Q: The target is a Rap1a immunity protein domain-containing protein from Sphingomonadales: MTFRKTGVAIATLAAASAALPAPAAASVRDDAQCLMVYSIALGQYEDEKDRDYSIATGLYALVGYFSGKLTSQLGVDSLRSVMTEELAAEVAEDYESIQTRCVAESEQMADAMIAAGEALSGK

The starting binder is a nanobody, numbered sequentially along its chain: EVQLVESGGGLVQPGRSLTLSCAASGSTREMDVMGWYRQAPGKQRELVAAVFSSSTVYADSVKGRFTISRDNAKNSIYLQMNSLRPEDTALYYCARFNIGRIEYDYWGQGTQVTVSS

Predicted complex (target, then binder):
Amino acid sequence: MTFRKTGVAIATLAAASAALPAPAAASVRDDAQCLMVYSIALGQYEDEKDRDYSIATGLYALVGYFSGKLTSQLGVDSLRSVMTEELAAEVAEDYESIQTRCVAESEQMADAMIAAGEALSGK
Amino acid sequence: EVQLVESGGGLVQPGRSLTLSCAASGSTREMDVMGWYRQAPGKQRELVAAVFSSSTVYADSVKGRFTISRDNAKNSIYLQMNSLRPEDTALYYCARFNIGRIEYDYWGQGTQVTVSS
Repeated sequence: MTFRKTGVAIATLAAASAALPAPAAASVRDDAQCLMVYSIALGQYEDEKDRDYSIATGLYALVGYFSGKLTSQLGVDSLRSVMTEELAAEVAEDYESIQTRCVAESEQMADAMIAAGEALSGK
Repeated sequence: EVQLVESGGGLVQPGRSLTLSCAASGSTREMDVMGWYRQAPGKQRELVAAVFSSSTVYADSVKGRFTISRDNAKNSIYLQMNSLRPEDTALYYCARFNIGRIEYDYWGQGTQVTVSS
């Protein structure tokens, strides 16, 4: 392959590499999307008329998990800068796909917590 | 696939006790809410007690009289009902709420509790 004849082969490969987002930025967006999903759900289950406090308690655990991941990656004031109306619209537009991924991570965390608890109790 | 099977209902006199059991066939997780619900004839279904991990909640009408507990090794939850009253008469259901999916995914068939002289 002669670079002088086409002039684009190396530039094309560099452009393809530049199209991939940084892993930290992708992880941040993914965690913020899950925080958005569970924060919205928590608001629905904290409503006095439809409230089941045991459900709200469970949703608080998930909100805590994803917000902790975000603040550990981004620092103290990070949540306001990522929890935006634009993110909410993004979540709403692709809700099923995003929720499916969030569910998978929440179940993986729950399995890890169960395994840790069993190891500590000698079971 | 989870199936929930309640047992332990029956006819008892006021002031007596019953223990309801709910056995789950399949895996249950710490991240799921398990609970007891009841429905009396002509009334809406209401929460009685629920457990998430080690945290519990109770309807005001049963606080101090009912105790929910969870045995993960047996995939079971229990409702100890003390000082039973005629107004506790209802069909009692076991249910699971999947926190991650934000939905009730399984209900039992119910077990009847009747408190009468």

A: The structures and outcomes here are all computed predictions, and none has been measured.

Q: The binder's Asn98 grazes target Glu107, and its Gly100 makes a backbone hydrogen bond to target Tyr38. Is N98L/G100I, in CDR3, likely to hurt the interaction?

A: Yes, it is predicted to, so the starting design remains the template. The variant has no reliable pose, and neither edit can be blamed alone.

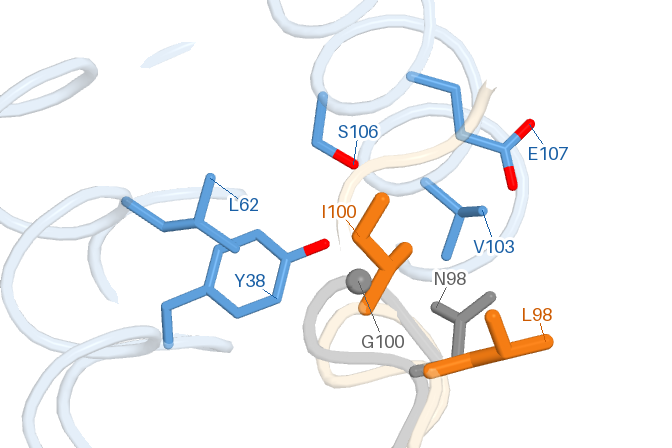
N98L/G100I overlaid on the template's pose near target Tyr38 and Glu107, with old side chains gray, new ones orange and target residues blue. Each close-up shows one of several predicted models, with close polar atoms joined by dashes; some don't hold up in repeat predictions, and the text doesn't count them.

Q: Binder Arg101 lies against target Val103 and makes a backbone hydrogen bond to Gln99. Does R101D hurt or help?

A: It hurts predicted binding. Its pose is uncertain, but a negative charge may be unwelcome near target Glu107.

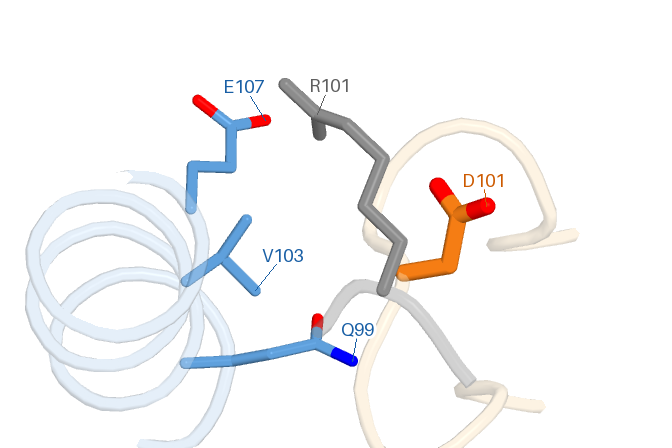
R101D with target Gln99, Val103 and Glu107.

Q: Binder Tyr104 only brushes target Ile55. Give me a call on Y104W: keep, cut or indifferent?

A: Cut; modelled binding worsens. No dependable pose emerges to explain why the larger ring fares poorly.

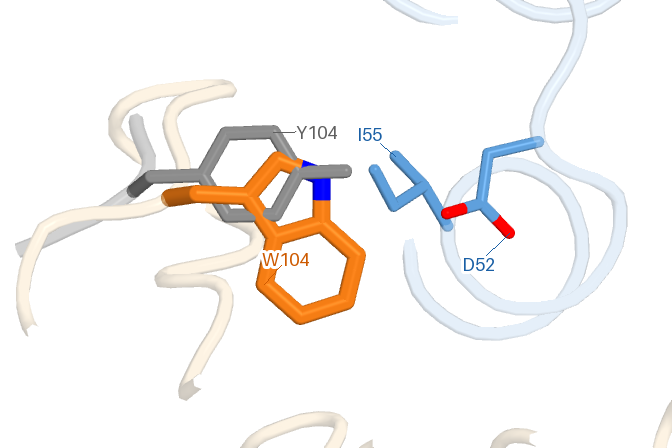
Y104W overlaid on the template's pose beside target Asp52 and Ile55.

Q: The binder's Phe52, in CDR2, rests on target Thr57 and Gly58, while its Arg101 meets Gln99 and Val103. Is binding preserved in F52Y/R101S?

A: No, it is predicted to fall. The variant cannot be placed confidently, and either edit could be responsible.

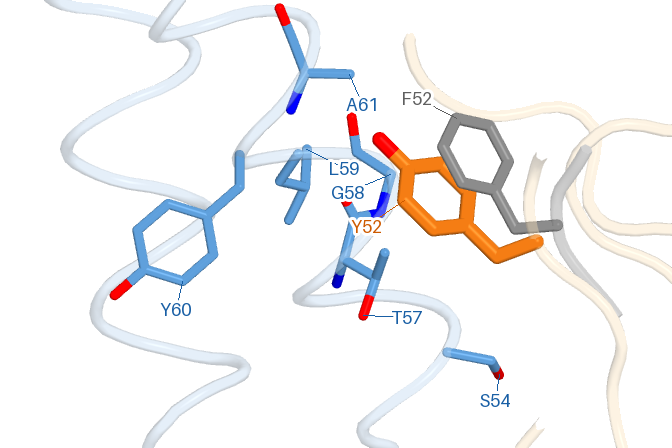
The F52Y edit of F52Y/R101S, with target Ser54, Thr57 and Gly58.

Q: Binder Met31, in CDR1, touches target Leu62, Met109 and Ala110, and binder Ile102 touches Tyr38 and Ala41. Would M31F/I102K make a poorer binder?

A: Yes, a poorer one in the prediction, with no trustworthy pose. A rigid ring may fit less well than flexible methionine, or lysine's charge may not suit a largely nonpolar patch.

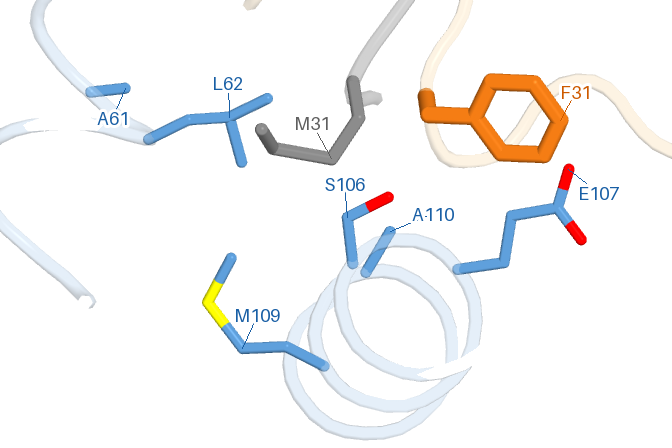
The M31F edit overlaid on the template's pose near target Leu62, Met109 and Ala110.

Q: Is F52Y alone, changing the ring over target Thr57 and Gly58, likely to hurt?

A: No, it is expected to help, and this variant becomes the template. Tyrosine keeps both contacts and adds target Ser54, although binder Arg29 loses its salt bridge to Asp111. A hydroxyl-bearing ring plausibly suits this partly polar surface. This also points to R101S as the liability in F52Y/R101S.

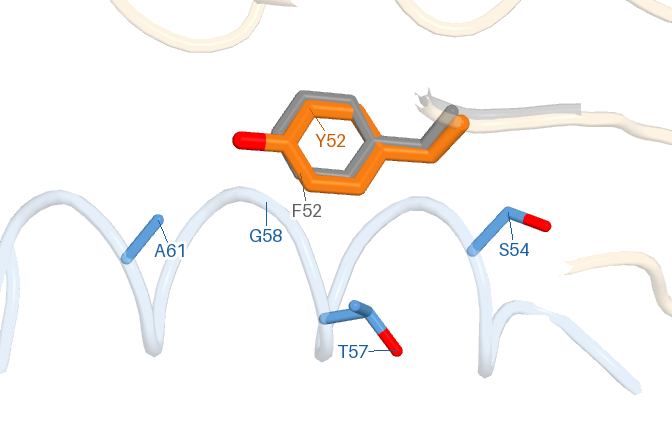
F52Y with target Ser54, Thr57, Gly58 and Ala61.

Q: Binder Glu30 scarcely reaches target Ile114, and binder Ala50 just grazes Ser54. Does E30R/A50N hurt or help?

A: It helps computed binding, so both edits join the template. Arg30 remains a marginal contact, while Asn50 hydrogen-bonds to target Asp52. That bond is a plausible reason, though this pair alone cannot assign credit.

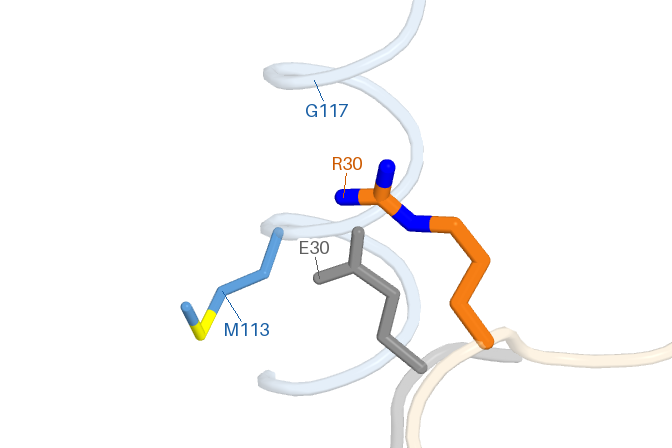
The E30R edit with target Met113 and Gly117.

Q: Binder Arg30 skims target Ile114, and binder Ile99 sits against Gly58, Leu59 and Leu62. Is R30Y/I99T one to keep or cut?

A: Cut; predicted binding worsens. Tyr30 finds no lasting contact, and Thr99 touches the same three target residues. Smaller, polar threonine may cover the leucines less well, but losing the arginine could also matter.

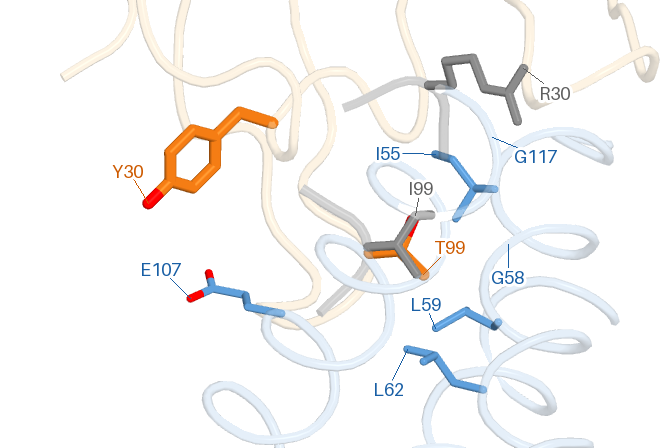
R30Y/I99T with target Gly58, Leu59, Leu62 and Gly117.

Q: Binder Tyr52 covers target Ser54, Thr57 and Gly58. Is binding preserved with Y52L?

A: No, it is reduced in the model. Leucine retains Ser54 and Thr57 but misses Gly58. A flat ring probably lies better against the helix where glycine leaves the backbone exposed.

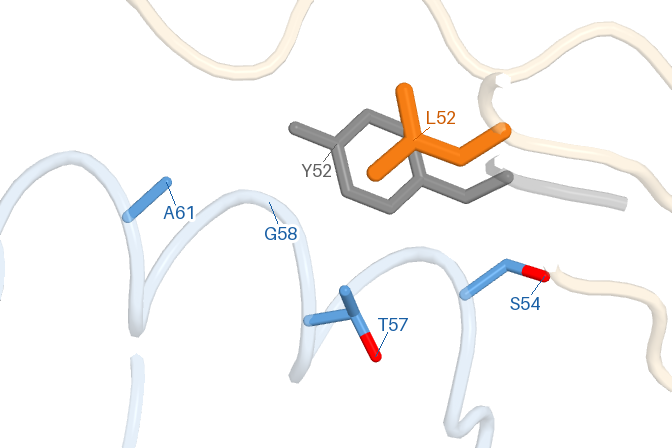
Y52L with target Ser54, Thr57 and Gly58.

Q: Binder Ser55 has no consistent contact with the target. Suppose S55Y were present. Would the binder be poorer?

A: Yes, it is predicted to be far poorer. No convincing pose results, so the cause is unclear, though there may be too little room for a ring.

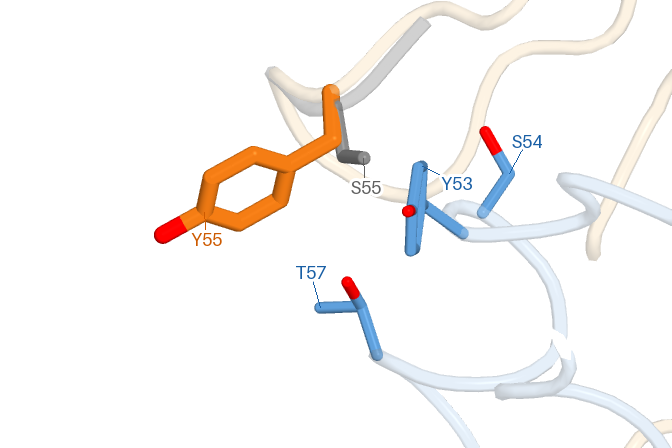
S55Y overlaid on the template's pose beside target Tyr53, Ser54 and Thr57.

Q: Binder Val57 leans on target Tyr53. Is V57K likely to harm the interaction?

A: No, predicted binding improves, and the template takes on V57K. Lysine hydrogen-bonds to the backbone of target Arg51 and lies along Asp52, so its reach and charge probably suit this aspartate-bearing loop. Binder Arg30 also settles against target Ile114, and binder Ser55 gains a hydrogen bond to Thr57.

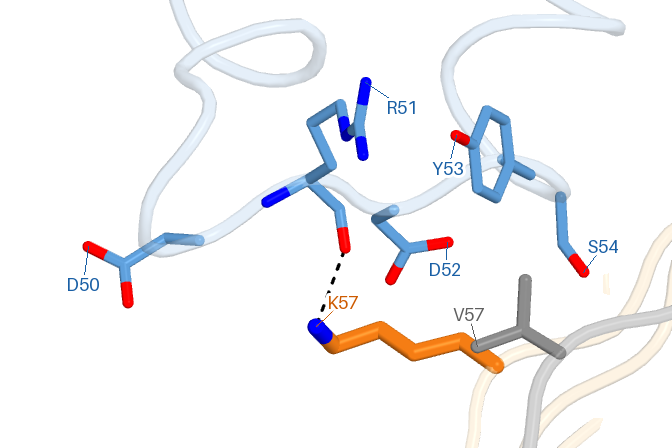
V57K with target Asp50, Arg51, Asp52 and Tyr53.

Q: Binder Asn50 now hydrogen-bonds to target Asp52 and Ser54. Does reverting it with N50A hurt or help?

A: It hurts modelled binding badly. Alanine makes neither bond and hardly reaches Ser54, while binder Ser55 loses its backbone hydrogen bond to that same target serine. This isolates Asn50 as important, probably because its amide anchors a polar network.

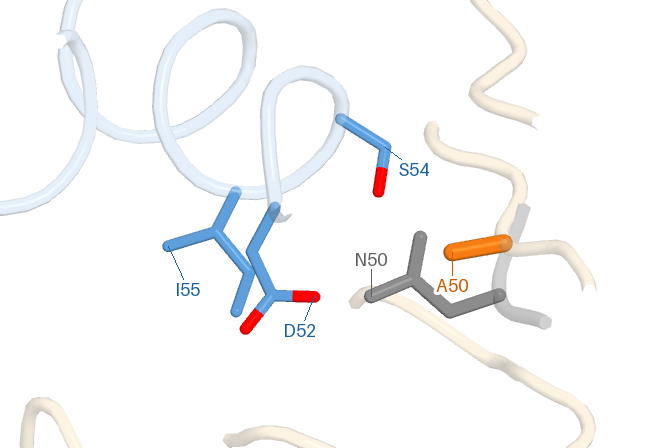
N50A with target Asp52, Ser54 and Ile55.

Q: Binder Phe97 contacts target Tyr45 and Ile55. What is the call on F97L: keep, cut or indifferent?

A: Cut; binding is expected to weaken. Leucine holds Ile55 but loses Tyr45. The binder's Ile99 picks up target Ile55 and its Ile102 gains Tyr45 and Leu59, while its Arg29 loses a salt bridge to Glu118. The repacking apparently cannot replace the aromatic ring.

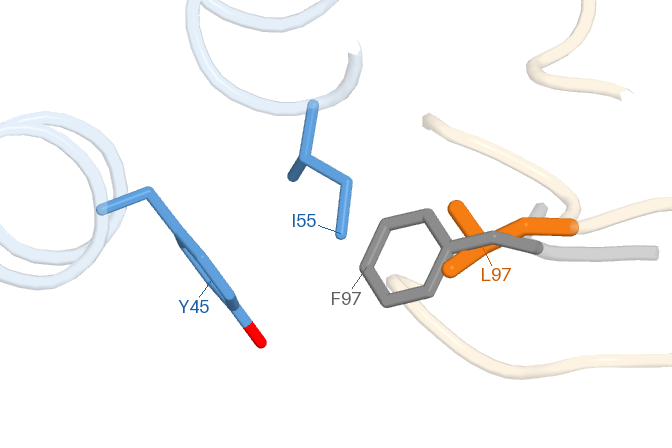
F97L with target Tyr45 and Ile55.

Q: Binder Ser55 hydrogen-bonds to target Ser54 and Thr57, and binder Lys57 engages Arg51 and Asp52. Is binding preserved in S55H/K57H?

A: No, it drops sharply in the prediction. His55 keeps the backbone bond to Ser54 but merely touches Thr57, and His57 retains only Asp52. Binder Arg29 also loses target Glu118. The two missing hydrogen bonds may explain the drop, but each edit's share is unknown.

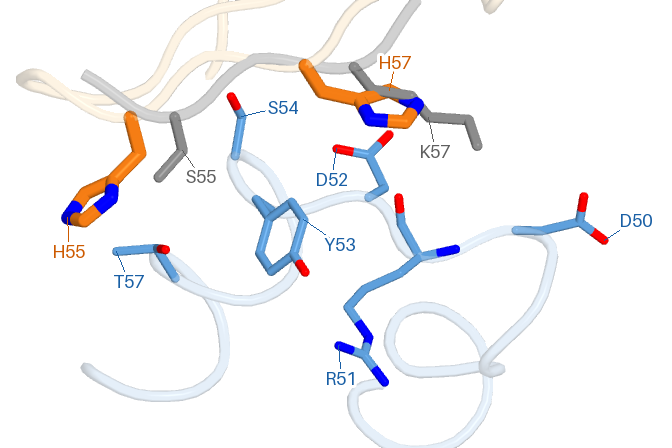
S55H/K57H with target Arg51, Asp52, Ser54 and Thr57.

Q: Suppose S55G removed the binder hydroxyl that bonds to target Thr57. Would that make a poorer binder?

A: Yes, a poorer one as modelled. The backbone bond to target Ser54 survives, but the Thr57 bond goes, as does binder Arg29's bridge to Glu118. Serine seems to offer a useful hydrogen bond with little bulk.

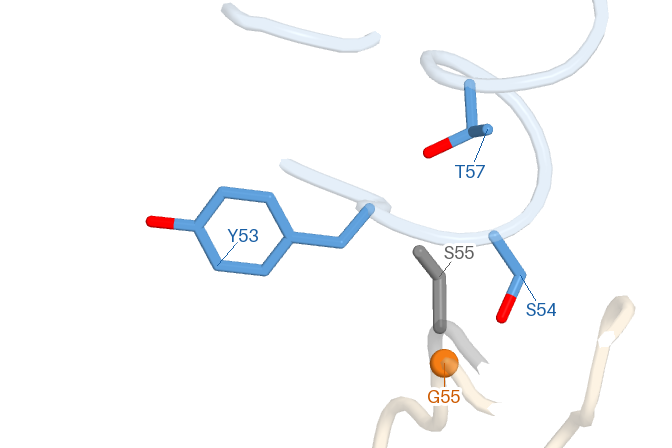
S55G with target Tyr53, Ser54 and Thr57.

Q: Binder Arg30 rests on target Ala110 and Ile114, and binder Asn50 bonds to Asp52 and Ser54. Is R30N/N50A likely to hurt?

A: Yes, the predicted loss is large, and no pose is reliable. N50A does severe damage alone, so this says little about R30N.

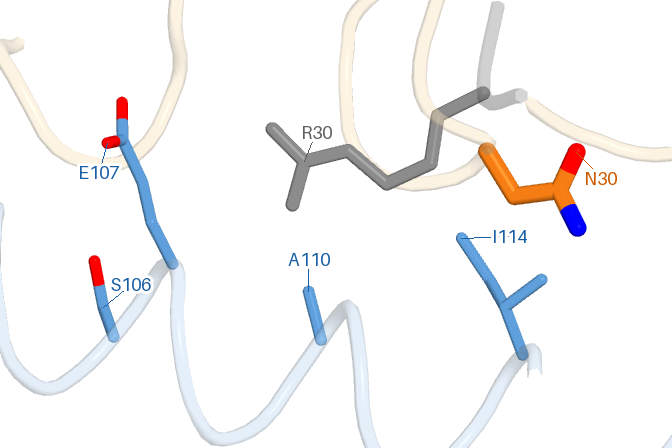
The R30N edit with target Glu107, Ala110 and Ile114.

Q: Binder Arg29 forms a salt bridge with target Glu118, and binder Arg101 still meets Gln99 and Val103. Does R29S/R101D hurt or help?

A: It greatly hurts computed binding and leaves the pose unresolved. Removing two positive charges and adding a negative one probably suits this acidic stretch of the target poorly, although R29S is not isolated.

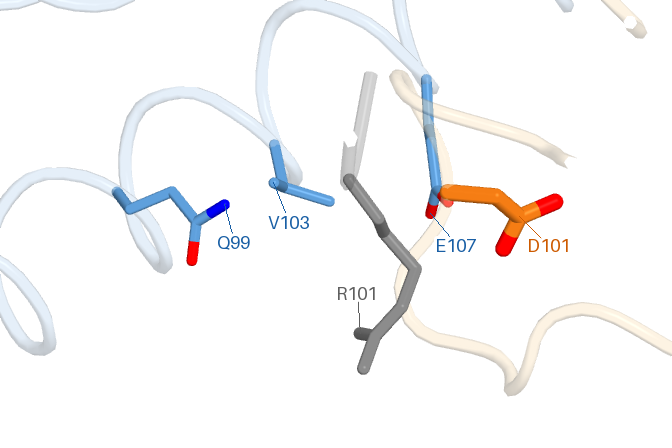
The R101D edit overlaid on the template's pose near target Gln99, Val103 and Glu107.

Q: Binder Gly100 offers just its backbone hydrogen bond to target Tyr38. For G100I alone, is it keep, cut or indifferent?

A: Keep; predicted binding improves, making this the template. Isoleucine preserves the bond and nestles against target Leu62, Val103, Ser106 and Glu107, probably filling space that glycine leaves empty. Target Leu62 gains binder Met31 and loses binder Ile99, and binder Arg29 lets go of Glu118. N98L now looks like the problem in N98L/G100I, although the templates differ.

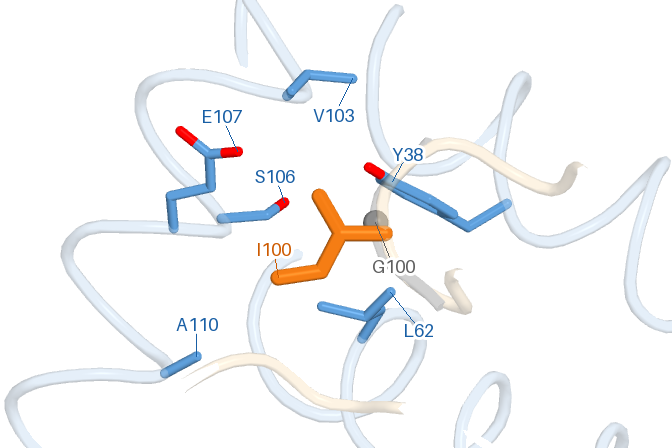
G100I with target Tyr38, Leu62, Val103, Ser106 and Glu107.

Q: Which variant ranks best overall?

A: The one carrying E30R/A50N/F52Y/V57K/G100I, which has a confidently modelled interface and is predicted to bind far better than the start: EVQLVESGGGLVQPGRSLTLSCAASGSTRRMDVMGWYRQAPGKQRELVANVYSSSTKYADSVKGRFTISRDNAKNSIYLQMNSLRPEDTALYYCARFNIIRIEYDYWGQGTQVTVSS

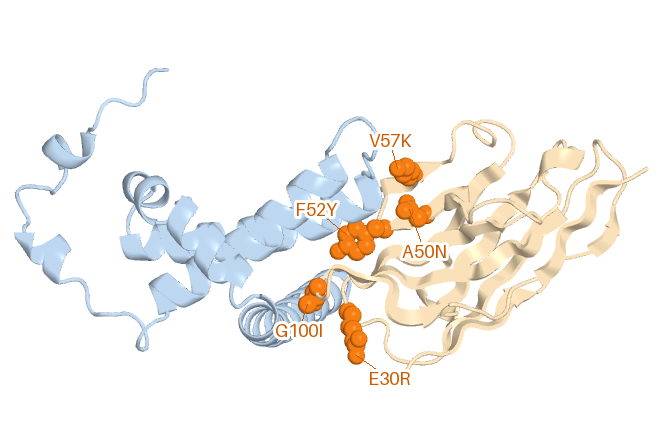
The final complex, with the target pale blue, the binder pale orange and the side chains of E30R/A50N/F52Y/V57K/G100I as orange spheres.

Q: What does this target want from a binder?

A: The predictions favor a polar CDR2 facing the target from Arg51 to Gly58. That means an amide at binder position 50, a tyrosine ring at 52, a small hydroxyl at 55 and a long, positive side chain at 57.

In CDR3 they favor aromatic Phe97 against target Tyr45 and Ile55, and a branched hydrophobic residue at 100 against Leu62 and Val103. Binder Arg101 is best retained beside the target's acidic helix. The binder's Arg29 and nonpolar Met31, Ile99 and Ile102 also make contacts, but their outcomes come only from paired edits.

They disfavor stripping hydrogen bonds from CDR2, putting a bulky ring at 55, replacing the rings at 52 or 97 with leucine, enlarging 104 to tryptophan, and placing a negative charge at 101.